# Reading a minibinder's interface with an anti-sigma factor antagonist

The target is an anti-sigma factor antagonist from Micromonospora, and the sequence here may be just one domain of it. The site is mostly helical, with a few loop residues, and mixes hydrophobic, small polar and charged side chains.

Target sequence: MIPIPTWQHHVRVEHDRSVLTLSGEIDVNAAARLLDLLTATINTAELVEVDVHAVEFIDSTVISALITARNTATAVGRRLVLVNATGRVRRILQITGVLDSLLPGSS

The binder is a 74-residue minibinder that faces this site with helices 3 and 4.

Starting sequence: MSDEELNRISPEQARAYARRARRVAARAGGDDRRTYLAIGDGVLRWNRIMLRGRPEPSAREMFRRFIEAVRRAD

Predicted structure:
């Protein structure tokens, strides 16, 4: 039996940005890999859009990874933003007050 | 909440906030149940990070936000 991962990613490098698309359920088991992926993607473009339209769930460790990556991008003069948050992902980001800090146009 | 108030939150108080989040989850049901369980687990995680010494600024921000989310819900 081949284990099926709970989440997947895809990076599309465009002329003026990179789009990192995430899907599935992302939790503590993925947090370190996700942070490494976000950090590597910051190195590919001035703007990274993290597209979460297909993400069904995130927890506190994933939110931490997103904020850390956004701060890392800002520290090197780049931008990382979240796009297409819906459902439970949008809900937890709204309830915790994190959504606005990750949206395009913040800082 | 102020930084002074945040710094004074003990492990016992963090556990109390996590219990409040679990009660909110139980009342909410549906999609919000999983959300508030995750918030409660987050409160405990951030408290442990805060106790380890010099937490990074994002950890302090997250701890504050999660505590305030529990307060608003209860």
């Amino acid at each position: 039996m081949i284990p099926i991962p709970t989440w997947q990613h895809h990076v599309r490098v465009e002329h003026d940005r990179s789009v990192l698309t995430l899907s599935g359920e992302i939790d503590v088991n993925a947090a370190a890999r996700l942070l490494d992926l976000l950090t590597a993607t910051i190195n590919t473009a001035e703007l990274v859009e993290v597209d979460v339209h297909a993400v069904e769930f995130i927890d506190s460790t994933v939110i931490s990874a997103l904020i850390t990556a956004r701060n890392t991008a800002t520290a090197v003069g780049r931008r990382l933003v979240l796009v297409n948050a819906t459902g439970r992902v949008r809900r937890i980001l709204q309830i915790t007050g994190v959504l606005d800090s990750l949206l395009p146009g913040s800082s | 909440m102020s930084d002074e108030e945040l710094n004074r939150i003990s492990p016992e108080q963090a556990r109390a906030y996590a219990r409040r989040a679990r009660r909110v989850a139980a009342r909410a049901g549906g999609d919000d149940r999983r959300t508030y369980l995750a918030i409660g687990d987050g409160v405990l995680r951030w408290n442990r990070i805060m106790l380890r010494g010099r937490p990074e600024p994002s950890a302090r921000e997250m701890f504050r936000r999660f505590i305030e989310a529990v307060r608003r819900a209860d």

All structures and changes in binding described here are computed predictions, with no measurement to confirm them. The designs form a ranked series of variants, each made from and compared with the best so far, called the baseline.

## Side chains on helices 3 and 4

In binder helix 3, Arg34 forms a salt bridge with target Glu25 and rests against Phe57, but also lies near the like charge of target Arg88. How does R34Y compare with the baseline? It probably underperforms, so the edit is dropped. Tyr34 leans on target Arg88 instead of Glu25 and Phe57, and binder Thr35 picks up target Ile95. The lost interactions seem to be worth more than any relief from repulsion.

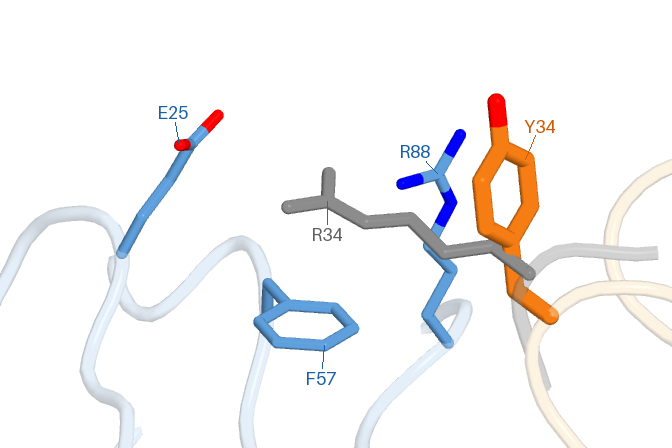
R34Y, with the old side chain in gray, the new one in orange, and target Glu25, Phe57 and Arg88 in blue. Here and below, any dashes link polar atoms that lie close in one sampled model; the text follows the consensus of the predictions, so the two can differ.

Farther along helix 3, binder Trp46 covers target Ser60 and Ser64. Is it true that W46E would outperform the baseline? No, it is predicted to do far worse. Glu46 cannot be placed reliably, so its contacts are unknown. A plausible reason is that the edit removes a broad packing surface and introduces a charge that is costly to shield from water.

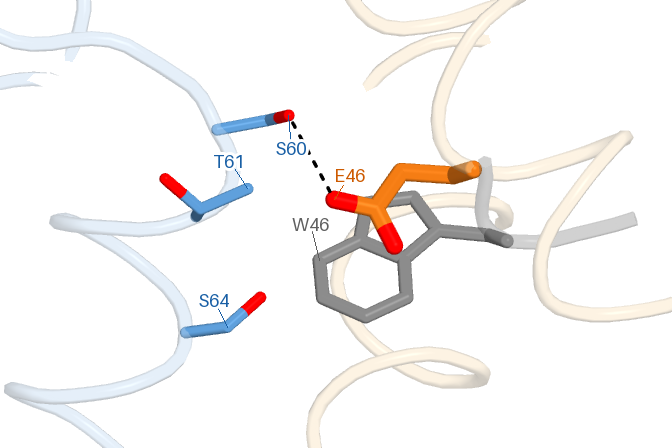
W46E beside target Ser60, Thr61 and Ser64.

On helix 4, binder Ala69 sits against target Ile95. If you need a design at least as good as the baseline, does A69R clear that bar? No, in the prediction it falls far short. No dependable bound arrangement emerges, but a long, charged arginine is likely a poor fit where a methyl group meets a hydrophobic side chain.

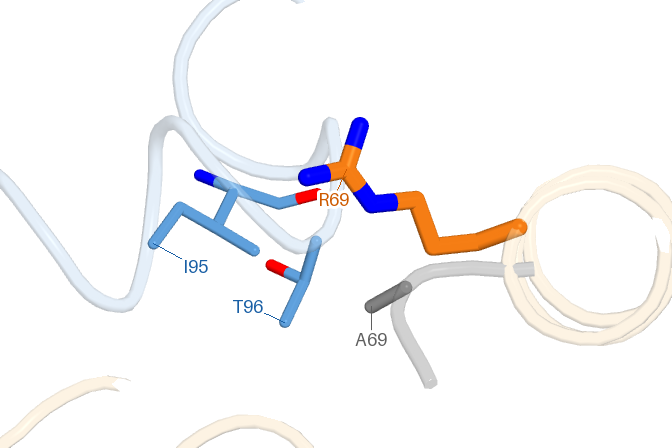
A69R with target Ile95 and Thr96.

Back on helix 3, binder Asp32 makes a salt bridge with target Arg91. Is predicted binding lost with D32Q? Yes, it is computed to decline. Gln32 still touches Arg91, but a neutral amide cannot supply the opposite charge. The ion pair appears to be what makes this contact valuable.

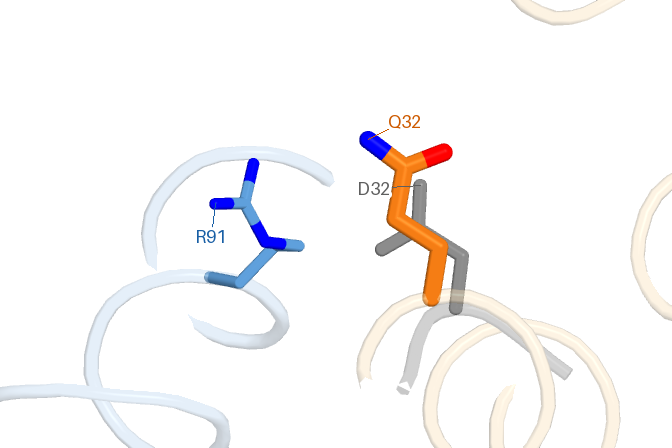
D32Q next to target Arg91.

The edit A69D puts a short acidic side chain where binder Ala69 meets target Ile95. Does it sacrifice modelled binding strength? Yes, the predicted loss is large, and the starting design remains the baseline. As with arginine, the placement is too uncertain to read contacts from. Since both signs of charge fare badly, the position probably needs something small, nonpolar or both.

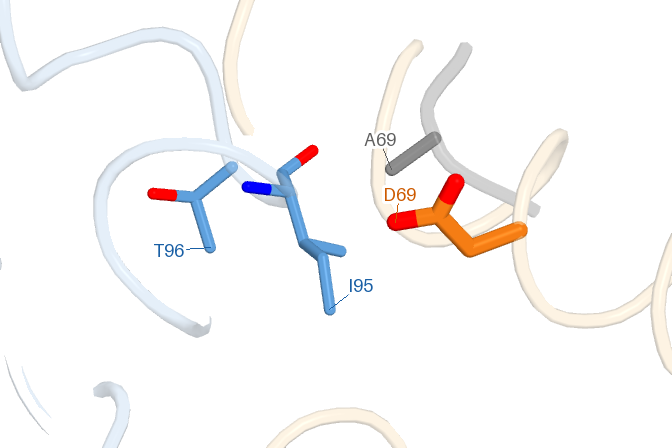
A69D alongside target Ile95 and Thr96.

The edit W46F gives the binder a smaller aromatic side chain where Trp46 lies over target Ser60 and Ser64. Is predicted binding up, down or flat? Up, and W46F joins the baseline. Phe46 touches the same serines, so the contacts alone do not explain the gain. Taken with the glutamate result, it suggests that this surface suits a nonpolar ring, with phenyl perhaps fitting more easily than the bulkier indole.

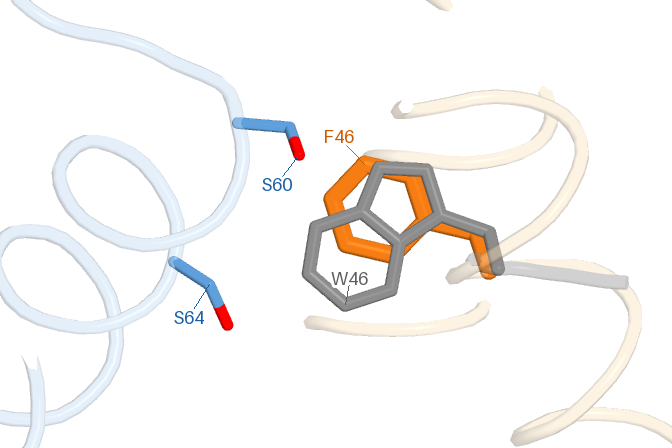
W46F with target Ser60 and Ser64.

## Charged positions along the interface

Binder Arg34 still pairs with target Glu25 and touches Phe57, close to target Arg88. How does R34F fare against the baseline, which now carries W46F? It probably underperforms. Like tyrosine, Phe34 trades those interactions for packing against Arg88. Elsewhere, binder Ser58 gains target Thr68 and binder Met62 gains target Ile63 and Ser64, while binder Ile39 loses target Ile95. Both aromatic replacements give up Glu25 and Phe57, which is likely their shared cost.

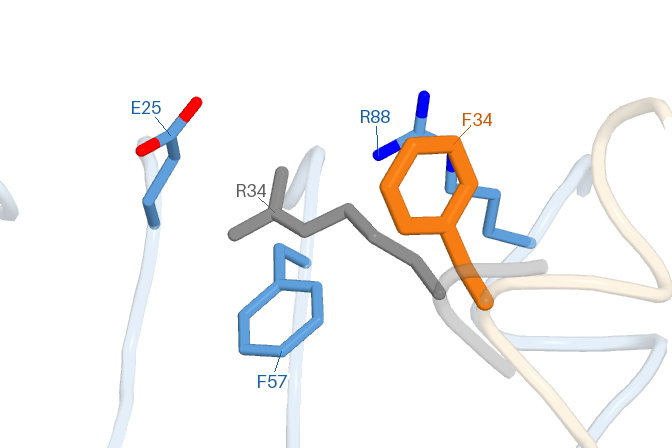
R34F among target Glu25, Phe57 and Arg88.

In helix 3, binder Asp31 lies against target Arg88 and forms a salt bridge with it. Would it be true to say that D31E beats the baseline? No, the two are predicted to roughly tie, and Asp31 stays. Glu31 only grazes Arg88. Keeping a negative charge nearby may be enough, or this particular salt bridge may contribute little.

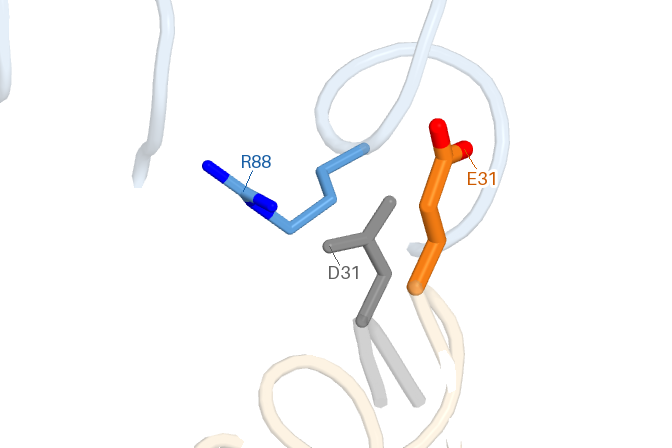
D31E beside target Arg88.

On helix 4, binder Arg65 rests on target Thr96 and Gly97, with hydrogen bonds to the Gly97 backbone and to target Ser101. Does R65E at least match the baseline? No, it is expected to fall short. Glu65 loses the hydrogen bonds and keeps only faint contact with Thr96 and Gly97, although binder Met62 gains target Ile63. Arginine can donate hydrogen bonds to a backbone carbonyl and a carboxylate cannot, which may account for the decline.

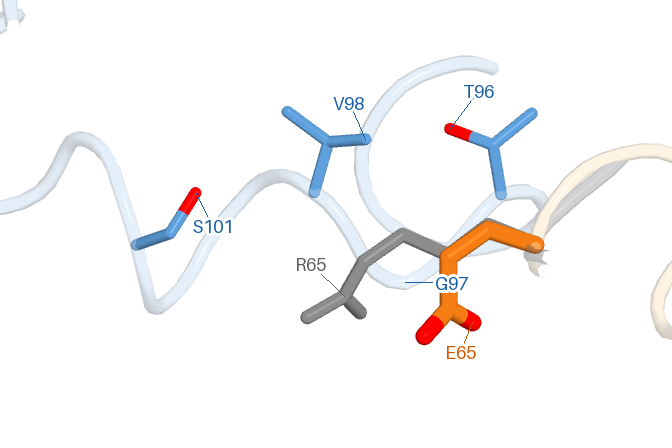
R65E with target Thr96, Gly97, Val98 and Ser101.

## Against the target's helices

In helix 3, binder Thr35 touches target Ile92. Is modelled binding lost with T35I? No, a gain is predicted, and the baseline becomes T35I+W46F. Ile35 keeps Ile92 and also reaches target Arg88 and Arg91. Meanwhile, binder Met62 gains target Ser64 and binder Ile39 lets go of Ile92. Arginine has a hydrocarbon stem beneath its charged tip, so a larger nonpolar side chain plausibly packs better here than threonine does.

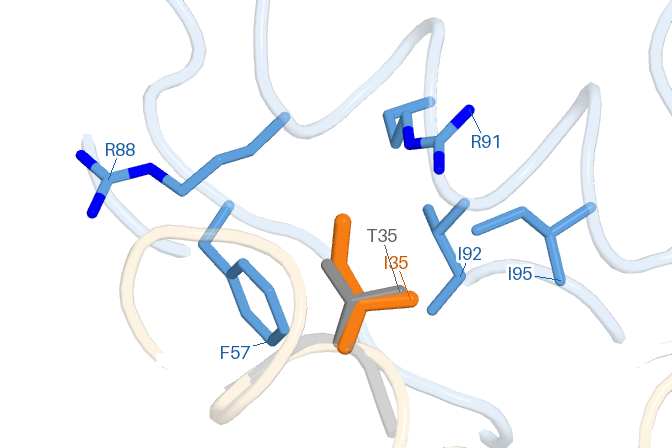
T35I amid target Phe57, Arg88, Arg91, Ile92 and Ile95.

In helix 4, binder Phe66 contacts target Ser60 and Thr96. Does F66Y, which adds a hydroxyl, give up predicted binding strength? Yes, computed binding weakens. Tyr66 keeps the same partners, while binder Met62 gains target Ile63 and loses target Val98. These contacts offer no clear explanation, but the hydroxyl may crowd the site or be buried without a good hydrogen bond.

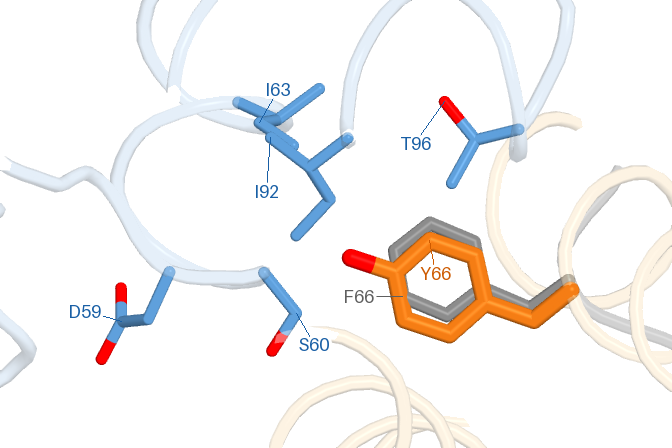
F66Y with target Asp59, Ser60, Ile63, Ile92 and Thr96.

The edit F66L replaces that same binder ring, which touches target Ser60 and Thr96, with a branched aliphatic side chain. Does predicted binding rise, fall or stay flat? It rises, making T35I+W46F+F66L the baseline. Leu66 retains only Ser60, but contacts shift elsewhere. Binder Phe46 gains target Thr61, and binder Ser58 gains target Ile67 and Thr68. Binder Ile39, Arg45 and Met62 lose target Ile95, Thr61 and Ile67, respectively. A smaller nonpolar residue may let the helices settle more comfortably, which would also fit the decline with the larger, more polar tyrosine.

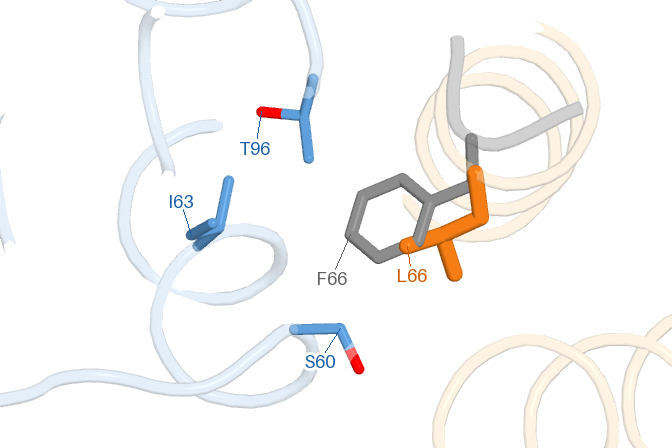
F66L near target Ser60, Ile63 and Thr96.

Earlier in helix 4, binder Ala59 just brushes target Ser64. How does A59E measure up to the baseline? It probably matches it, and the edit is not carried forward. Glu59 makes similarly little contact with Ser64. The position seems peripheral enough for the added charge to remain in water.

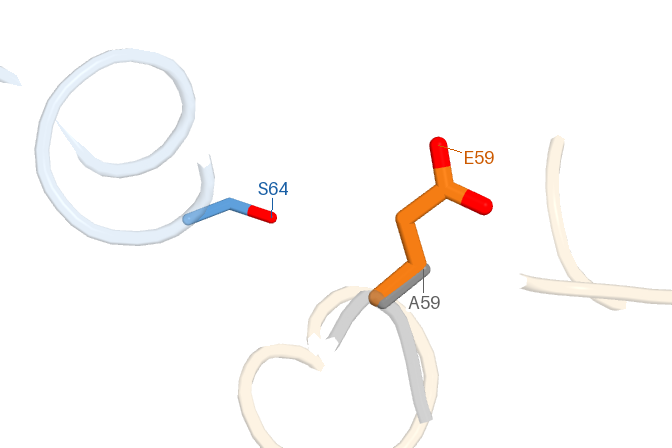
A59E next to target Ser64.

In helix 3, binder Gly42 makes only glancing contact with target Ser60. Is it true that G42I would do better than the baseline? No, the prediction is far worse. There is no trustworthy placement for Ile42, so crowding is only a likely explanation. A glycine with little contact can mark a spot where the chains approach too closely for a bulky side chain.

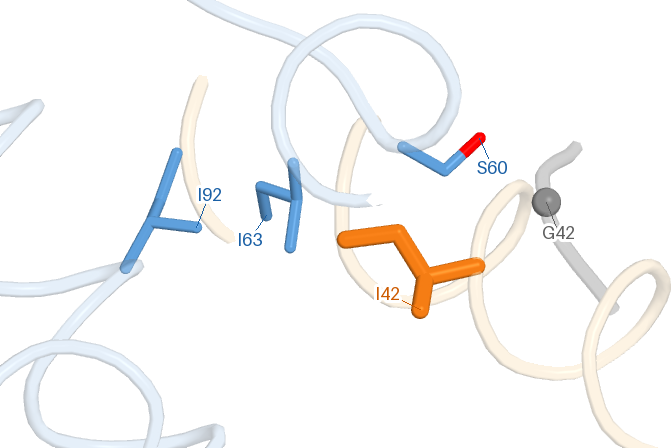
G42I with target Ser60, Ile63 and Ile92.

## Helix 4 near target Thr96

Binder Met62 nestles among target Ser60, Ile63, Ser64 and Thr96. Is the M62Q design at least as good as the baseline? No, it is predicted to miss that bar. Gln62 hydrogen-bonds to the Ser60 backbone and still touches Ile63 and Ser64, but loses Thr96. The new bond apparently does not repay the cost of putting a polar amide in place of flexible, nonpolar methionine.

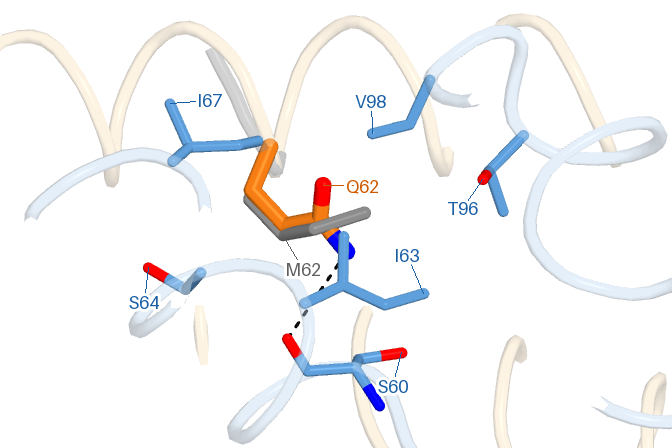
M62Q among target Ser60, Ile63, Ser64, Ile67, Thr96 and Val98.

In the current baseline, binder Arg65 lies against target Thr96 and Val98 and hydrogen-bonds to the backbone of target Gly97. Is predicted binding lost with R65E in this setting? Yes, it is computed to decline, so Arg65 stays. Glu65 keeps only Val98, while binder Ser58 gains a hydrogen bond to target Ser64. The Gly97 bond disappears in both settings where this edit is tried, supporting the idea that it matters.

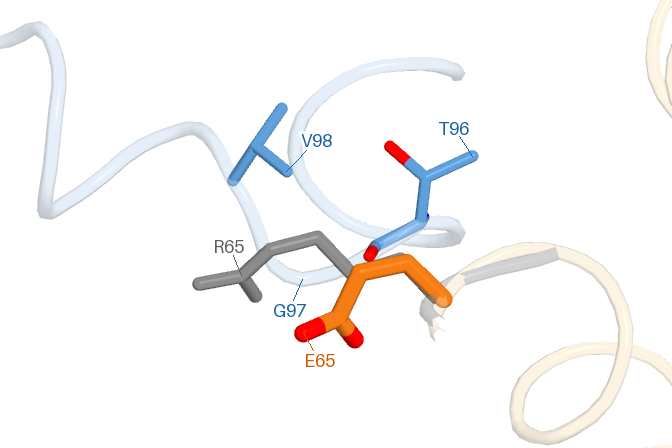
R65E beside target Thr96, Gly97 and Val98.

## The interface as a whole

The best design in the series is T35I+W46F+F66L. It is predicted to bind far better than the starting design, and its interface is modelled with confidence.

Final sequence: MSDEELNRISPEQARAYARRARRVAARAGGDDRRIYLAIGDGVLRFNRIMLRGRPEPSAREMFRRLIEAVRRAD

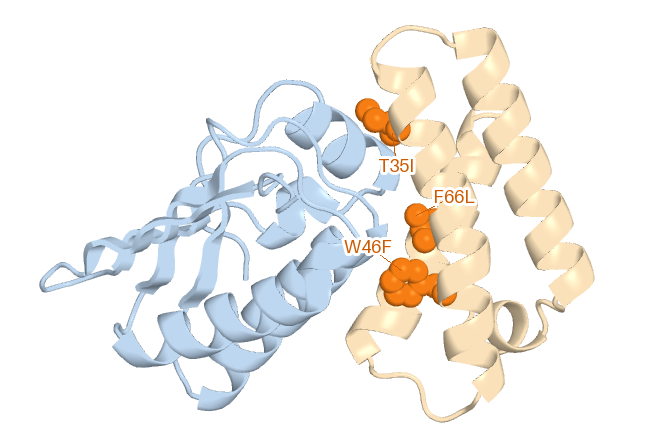
The whole final complex, with the target in pale blue, the binder in pale orange and the side chains changed by T35I+W46F+F66L as orange spheres.

At the charged part of the site, the predictions favor complementary charges: binder Asp32 opposite target Arg91, and binder Arg34 against target Glu25 and Phe57. Either aspartate or glutamate serves at binder position 31, near target Arg88. On helix 4, they favor Arg65 reaching the backbone of target Gly97. Binder Arg72 bonds to the backbone of target Ile95, and binder Tyr36 touches the same residue, though no edit tests either.

Along the target's helices, the predictions favor nonpolar side chains of suitable size. These are binder Ile35 against target Arg91 and Ile92, binder Phe46 over target Ser60, Thr61 and Ser64, binder Met62 by target Ile63 and Thr96, and binder Leu66 at target Ser60. Binder Gly42 and Ala69 appear best left small, whereas position 59 tolerates glutamate.

The binder changes to avoid, on these predictions, are a neutral amide at 32 or 62, an aromatic ring at 34, bulk at 42, an acid at 46 or 65, tyrosine at 66, and either charge at 69.